Stepwise changes to a minibinder directed at a NUDIX hydrolase

The binder covers a loop-rich surface of a NUDIX hydrolase, where aromatic and proline side chains lie near short stretches of strand and a glutamate-bearing helix. The binder itself has 64 residues, arranged as three helices and a short tail. All structures and outcomes described here are computed predictions, and none comes from an experiment.

Target sequence: MSPPRTPLLTADCVIVSPARGVLMVRRKFPPFKGALALPGGFVEVGETVEQAARRELEEETGIKATDLKLVGVYSDPNRDPRWHTCTVAFLANVPDEAEAAAGDDAEAVAWIKNFDGIELAFDHRKILTDALNLIR

Starting binder: MTEKEKKIFRILMKAAKPQVKDPNEDVLEGLAEITLKVVKKGSKKGNDDIEAMFREVMKIAGRN

Here is the predicted structure of the unmutated complex.
Amino acid sequence: MSPPRTPLLTADCVIVSPARGVLMVRRKFPPFKGALALPGGFVEVGETVEQAARRELEEETGIKATDLKLVGVYSDPNRDPRWHTCTVAFLANVPDEAEAAAGDDAEAVAWIKNFDGIELAFDHRKILTDALNLIR
Amino acid sequence: MTEKEKKIFRILMKAAKPQVKDPNEDVLEGLAEITLKVVKKGSKKGNDDIEAMFREVMKIAGRN
């Protein structure tokens, strides 16, 4: 016998630079290929959600964040068209000198100040909006 | 793909299959693209560790 099945757990980061805006990655594969997404990925067994958020952020963008602030938990069963996922989202500020570079699977990284007309993956527009409201 | 690669590909696709009912073709195409990449990388290195390949497929798929 095995434990009950539960949603898969992920962690995502909203990383803000005062002069450059929010750090986004461009998705390399379907679904939402070419859309912008927040850095993030699966939480692995043996790590905390904060550890996963920092690890995925660094792997995808080279950014090392400190002082993660909880934004919220996003658990709509349909948020991911592949699996039932639940994500924990964090916010961190980084100095304008922090340099980002494309990670393993990201096509590009970009700092974005204006999101009008830009496609965001999954429920990341809601996460982004909630995070930015925390610092207004 | 070789016959060995095709067998590994099918195993990985079954293990990574979407849990939603009737996933659209875009979702399946994405998983197939990732899985093929992992299978080809393993083949070049002579790697038969299917568990490690599955972890890599899921790591890539779960990354934003």

Initially, the binder's first helix meets target Arg82 and Trp83, and its second lies along target Phe29, Pro30 and Pro31. The third helix and tail reach target Trp83 and the acidic patch of Glu56, Glu59 and Glu60. Each step alters the current lead, meaning the best design so far, and is compared with it.

Step 1 makes the swap G62L at the end of the third helix, where glycine only grazes target Gly40, Gly41 and Phe42. Against the starting design, the variant is at a disadvantage in predicted binding. Leucine rests against target Leu8, Phe42 and Trp83, while the first helix loses contacts with target Arg82 and Trp83. The added bulk may disturb how the binder seats.

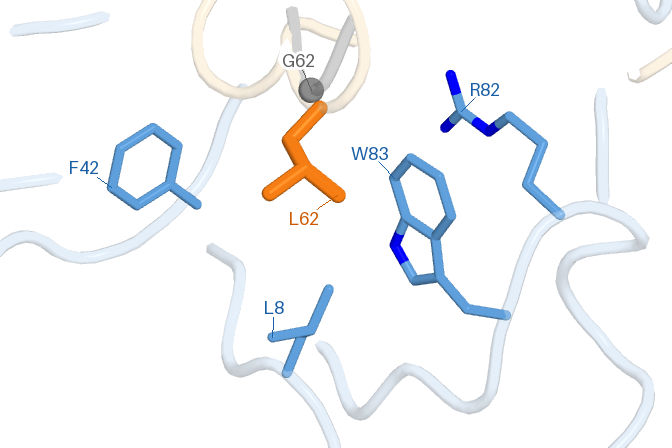
G62L near target Leu8, Phe42, Arg82 and Trp83, with the old side chain gray, the new one orange and target residues blue. Throughout, dashed lines are the polar contacts of just the one model drawn; the discussion ignores those that don't recur across predictions.

Step 2 makes A16G in the first helix, where the alanine backbone hydrogen bonds to target Trp83. Put simply, the binder is predicted to stick less tightly. Gly16 has no lasting contact, and binder Lys17, Pro18 and Gln19 lose interactions with target Arg82 or Trp83. Glycine's flexibility probably loosens this end of the helix.

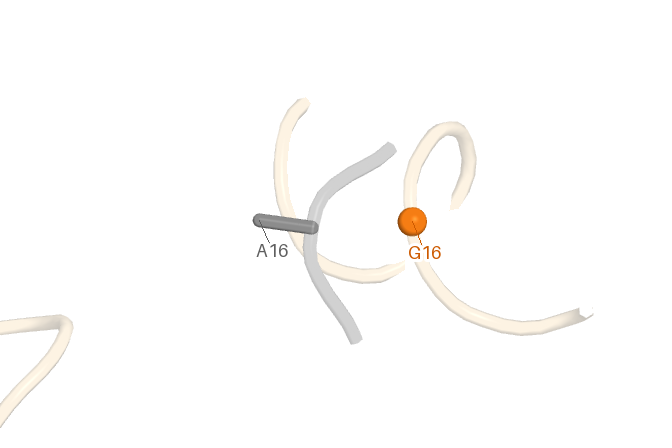
A16G, with no target residue close enough to draw.

Step 3 combines E33Y, R63K and N64D. Binder Glu33, in the second helix, lies against target Phe29. In the tail, Arg63 forms salt bridges with the acidic patch, and Asn64 meets target Ala37 and Gly40. The prediction flags a possible large loss of affinity. No reliable bound arrangement emerges, so new contacts cannot be assigned. An extra carboxylate near the acidic patch could be repelled, but no swap is isolated.

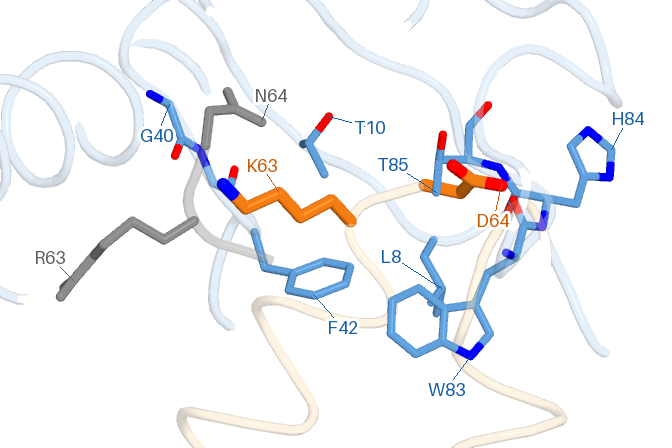
R63K and N64D laid onto the earlier design's pose, near target Gly40, Gly41, Phe42 and Trp83.

Step 4 makes K4R at a first-helix position with no persistent target contact. The swap leaves a stronger predicted binder, which becomes the current lead. Arg4 also stays clear of the target. Elsewhere, binder Lys21 gains hydrogen bonds to the backbone of target Pro77, Asp80 and Arg82, while binder Ala16, Lys17 and Pro18 lose contacts. The benefit appears indirect, and the contacts do not explain how arginine brings it about.

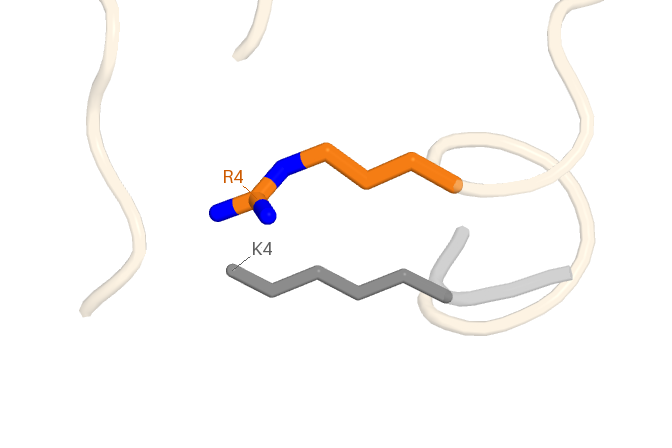
K4R, with no target residue within drawing range.

Step 5 makes K37F in the second helix, where lysine only brushes target Phe29. Between this variant and the current lead, predicted binding favors the lead by a wide margin. Phenylalanine finds no steady partner. Binder Leu31 gains contact with target Trp83, but the tail loses hydrogen bonds to target Arg27, Leu38 and Arg82. A loosened tail may account for the loss, though the local contacts do not show why it loosens.

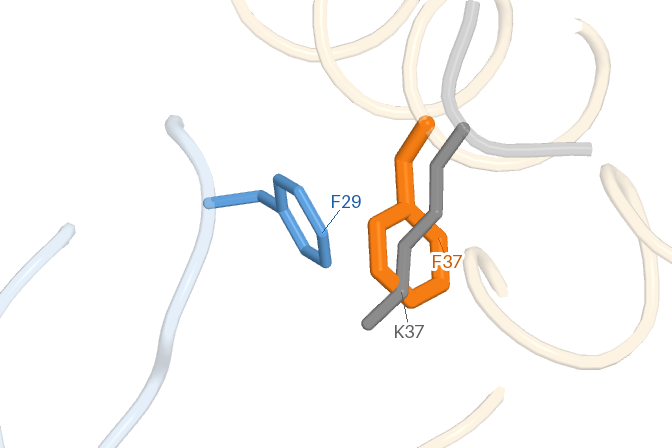
K37F beside target Phe29.

Step 6 combines D26V, A61V and R63H. Binder Asp26, in the second helix, touches target Pro31, and Ala61, in the third, meets target Arg82 and Trp83. Binder Arg63 pairs with target Glu59 and bonds through its backbone to target Arg27 and Arg82. In short, the variant is expected to hold far less tightly. Val26 shifts to target Pro30, Val61 keeps alanine's partners, and His63 hydrogen bonds to target Glu59. Binder Lys21 loses its bonds to target Pro77 and Asp80. Mostly neutral histidine probably suits the acidic patch poorly, although either valine could contribute.

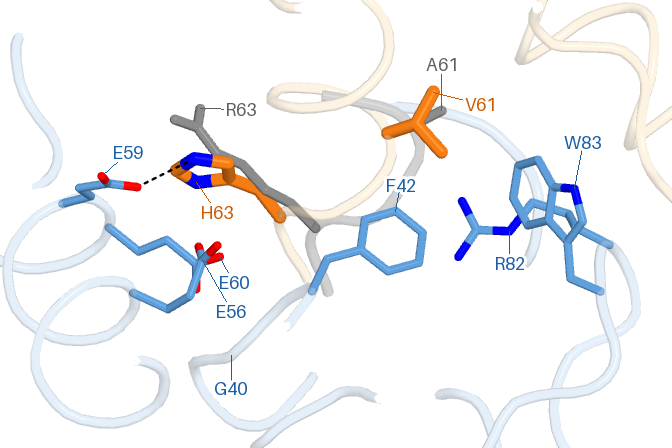
R63H and A61V among target Glu56, Glu59, Glu60, Arg82 and Trp83.

Step 7 combines K21H, D26I and K37L. Binder Lys21, in the loop after the first helix, bonds to the backbone of target Pro77, Asp80 and Arg82. Binder Asp26 touches target Pro31, and Lys37 skims target Phe29. These swaps raise a computed warning of a possible steep drop in affinity. The variant cannot be placed on the target with confidence. Histidine may lack the reach and charge to replace Lys21, but its effect cannot be separated from the others.

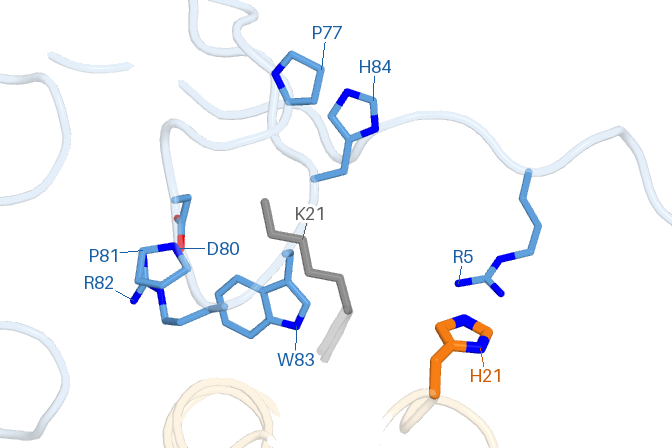
K21H laid onto the earlier design's pose, near target Pro77, Asp80, Arg82 and Trp83.

Step 8 combines Q19F, P23Q and I34V. Binder Gln19 ends the first helix with a backbone hydrogen bond to target Trp83, Pro23 sits in the loop without a steady partner, and Ile34 in the second helix rests on target Phe29. Together the swaps leave a stronger modelled binder, and all are carried forward. Phe19 only grazes target Arg82 and Trp83, Gln23 remains free, and Val34 keeps the contact with target Phe29. Binder Lys37 now engages target Asp104 and Asp105, and the Gly62 backbone bonds to target Arg82. These polar contacts may explain the gain, which cannot be credited to any one swap.

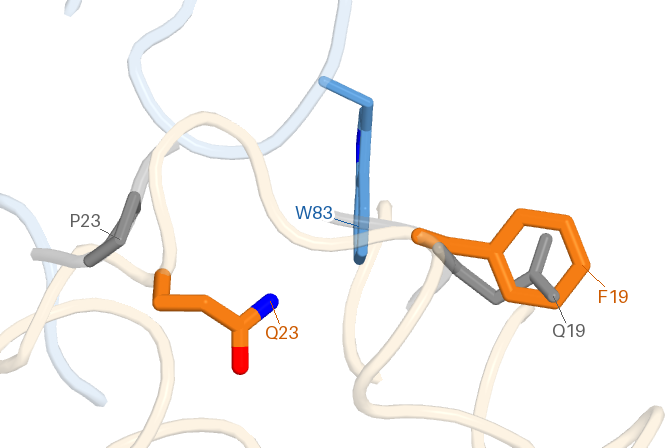
Q19F and P23Q with target Trp83.

Step 9 combines V34I, K37S and G62F. Binder Val34 touches target Phe29, Lys37 engages target Asp104 and Asp105, and Gly62 bonds to target Arg82. Set against the current lead, the variant comes off worse in predicted binding. Ile34 stays on target Phe29, Ser37 has no stable contact, and Phe62 trades the backbone bond for contact with target Phe42 and Trp83. As with leucine, bulk at binder position 62 may be unhelpful, though shortening Lys37 is also a plausible cause.

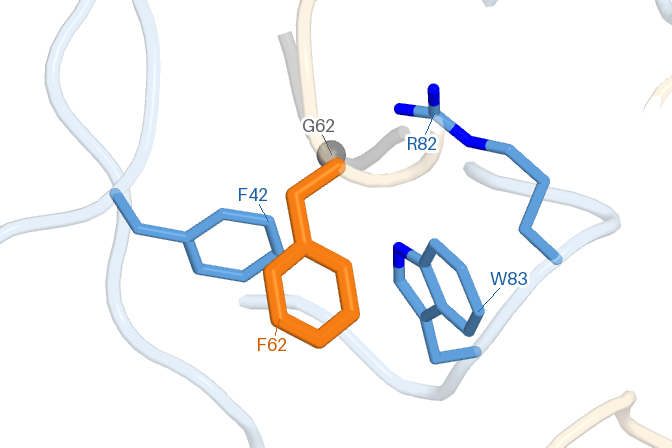
G62F beside target Phe42, Arg82 and Trp83.

Step 10 makes D22N at a binder loop position with no regular target partner. Put simply, the binder is predicted to stick about as before, and the swap is not kept. Asn22 is likewise unengaged, and neighboring Lys21 loses contact with target Pro81. The charge at position 22 seems to matter little.

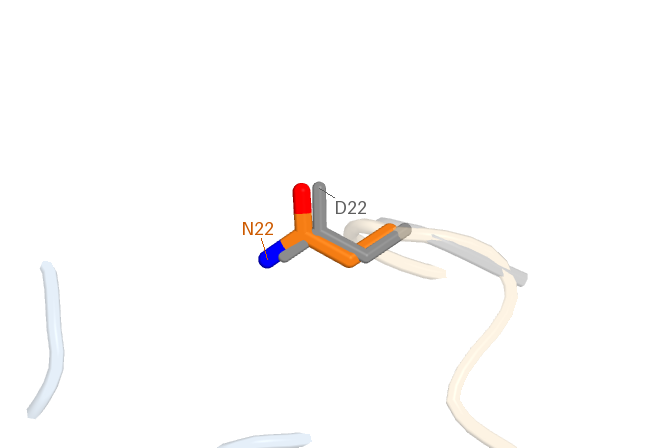
D22N, with no target residue near enough to show.

Step 11 combines F19N, K21L and K37T. Binder Phe19 skims target Arg82 and Trp83, Lys21 grips the backbone of that same target loop, and Lys37 pairs with target Asp105. The prediction flags a possible major loss of affinity. Asn19 and Leu21 make no lasting contacts, Thr37 lies against target Phe29, and binder Lys17 takes over the bonds to target Pro77 and Asp80. This suggests a shifted binder, perhaps because leucine's side chain cannot donate hydrogen bonds, although the swaps are confounded.

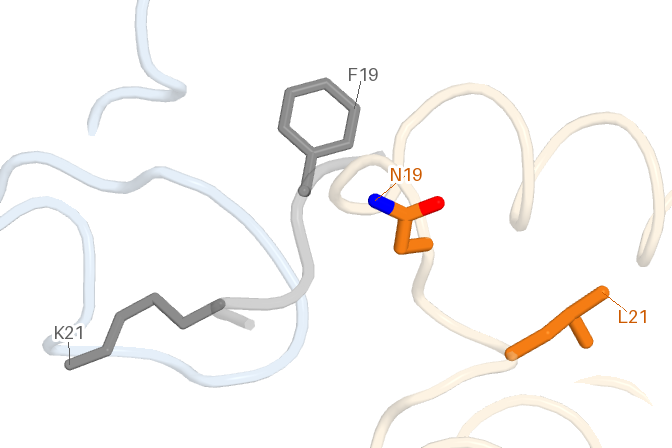
K21L and F19N, with the old binder laid onto the new pose and no target residue close enough to draw.

Step 12 applies K37F to the current lead, whose lysine now bonds to the backbone of target Asp104 and forms a salt bridge with Asp105, close to target Lys28. The swap leaves a weaker predicted binder. Phenylalanine makes only glancing contact with target Lys28 and Asp105, and binder Gly62 loses its bond to target Arg82. The lost polar contacts probably outweigh any relief of repulsion. They cannot be the whole explanation, since the swap also hurts in step 5, before they form.

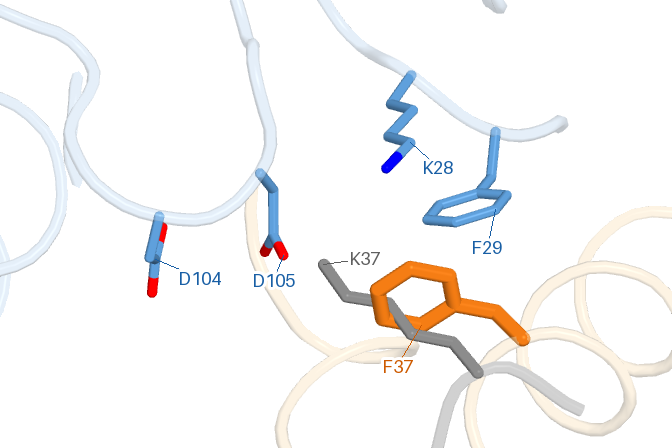
K37F among target Lys28, Phe29, Asp104 and Asp105.

Step 13 makes G30W in the second helix, where glycine lightly touches target Phe29 and Pro30. In predicted binding, the current lead holds a large advantage over the variant. Tryptophan lies on target Phe29, but binder Asp26 and Val27 lose target Pro31, and Val27 also loses target Pro81. The large ring probably wedges the helix away from these prolines.

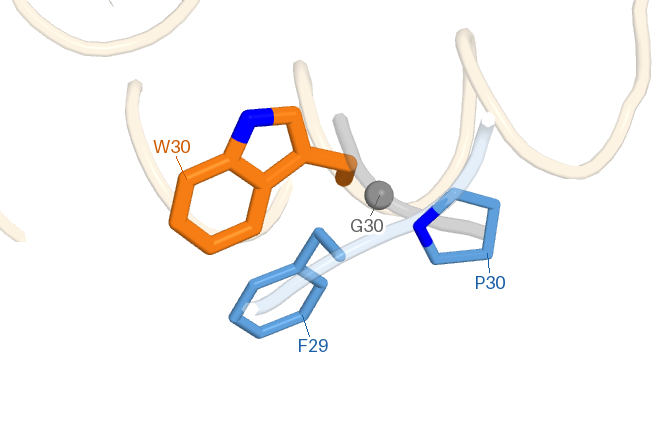
G30W beside target Phe29 and Pro30.

Step 14 combines K21R, E33D and A61V. Binder Lys21 bonds to target Pro77, Asp80 and Arg82, Glu33 rests on target Phe29, and Ala61 meets target Arg82 and Trp83. In plain terms, the variant is expected to stick much less tightly. Each new residue keeps these partners, so local contacts explain little. The tail gains contacts, while binder Lys37 loses target Asp104 and Asp105. A61V also appears in step 6, which hints that branching fits poorly there, but it is never tested alone.

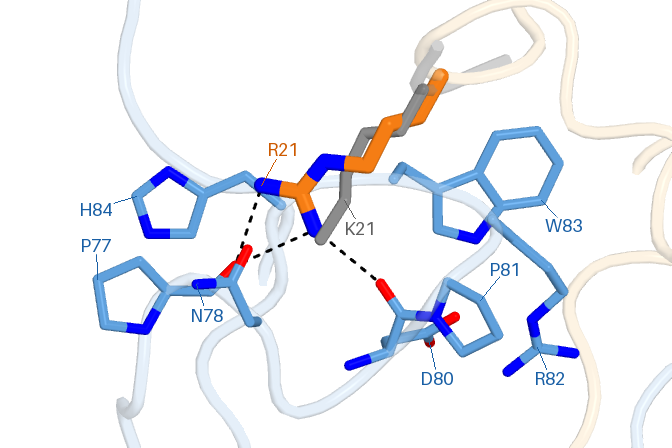
K21R against target Pro77, Asp80, Arg82, Trp83 and His84.

Step 15 combines D22N, K37F and K59R. Binder Asp22 is unengaged and Lys37 pairs with target Asp105. Binder Lys59, in the third helix, forms salt bridges with target Glu44 and Glu59, close to target Arg55. The computed result flags a possible large fall in affinity. Asn22 stays free, Phe37 rests on target Phe29, and Arg59 scarcely reaches target Glu59. On this lead, D22N alone is neutral and K37F alone costs less, so the lost salt bridges at binder position 59 probably add to the damage.

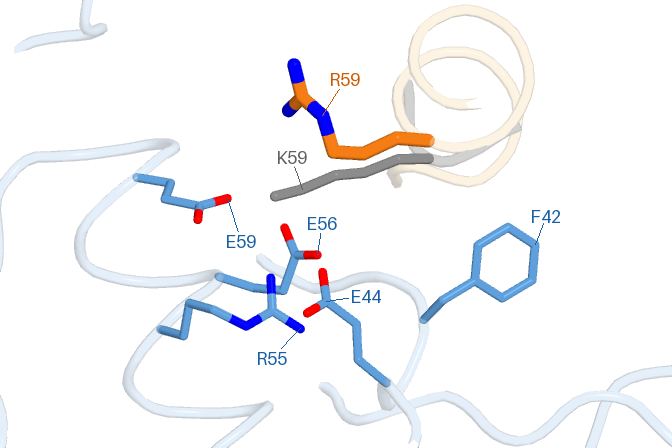
K59R near target Glu44, Arg55, Glu56 and Glu59.

Step 16 makes D26E, where the binder's aspartate lies against target Pro31. The swap leaves a predicted binder of about equal strength, and the current lead stands. Glu26 keeps that contact. Binder Phe19 and Glu33 settle against target Trp83 and Pro30, respectively, while Gly62 loses its bond to target Arg82. The site seems to have room for a longer acidic side chain.

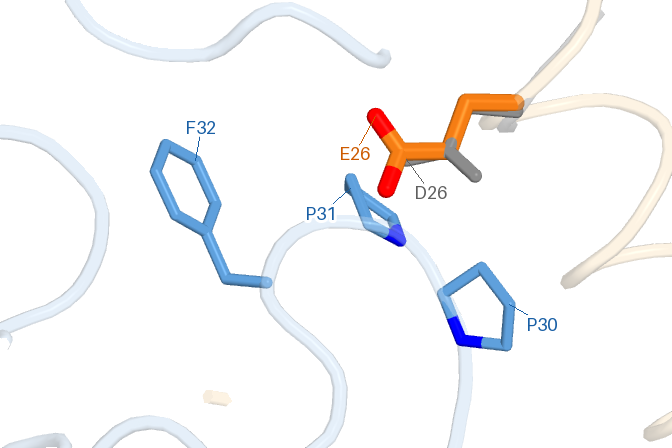
D26E beside target Pro30, Pro31 and Phe32.

The best design overall comes from step 8 and carries K4R, Q19F, P23Q and I34V. It is predicted to bind far better than the starting design, with a confidently modelled interface.

Final binder: MTEREKKIFRILMKAAKPFVKDQNEDVLEGLAEVTLKVVKKGSKKGNDDIEAMFREVMKIAGRN

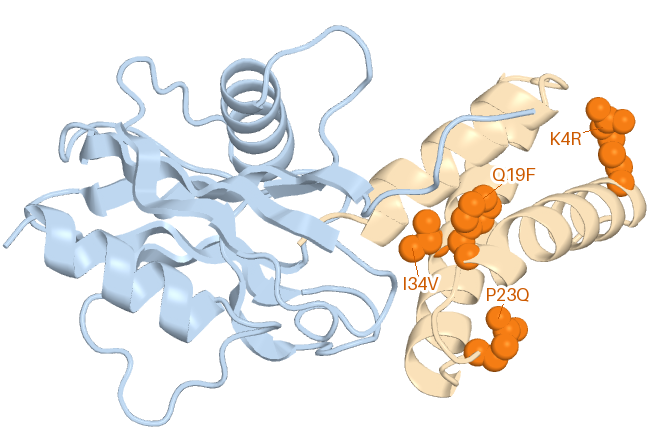
The whole final complex, with the target pale blue, the binder pale orange and side chains that differ from the start as orange spheres.

The predictions favor a binder anchored by long, positively charged side chains. Binder Lys21 donates hydrogen bonds to the backbone of target Pro77 and Asp80, Lys37 reaches target Asp104 and Asp105, Lys59 pairs with target Glu44 and Glu59, and Arg63 pairs with target Glu56, Glu59 and Asp105. Binder Asn64 adds hydrogen bonds to target Asp12, Arg27, Leu38 and Gly40. Of these anchors, only Lys37 is tested alone. Charge may not suffice, since the combinations with arginine at binder position 21 or 59 fare poorly.

Between the anchors, the predictions favor a close fit, with binder Val27 against target Pro31 and Pro81, valine or isoleucine at position 34 against target Phe29, and Met58 and a small Ala61 against target Trp83. They tolerate conservative swaps at binder positions 22 and 26. They disfavor glycine in place of binder Ala16, phenylalanine in place of Lys37, and bulky replacements for Gly30 or Gly62, even when these add hydrophobic contact with the target's aromatic rings.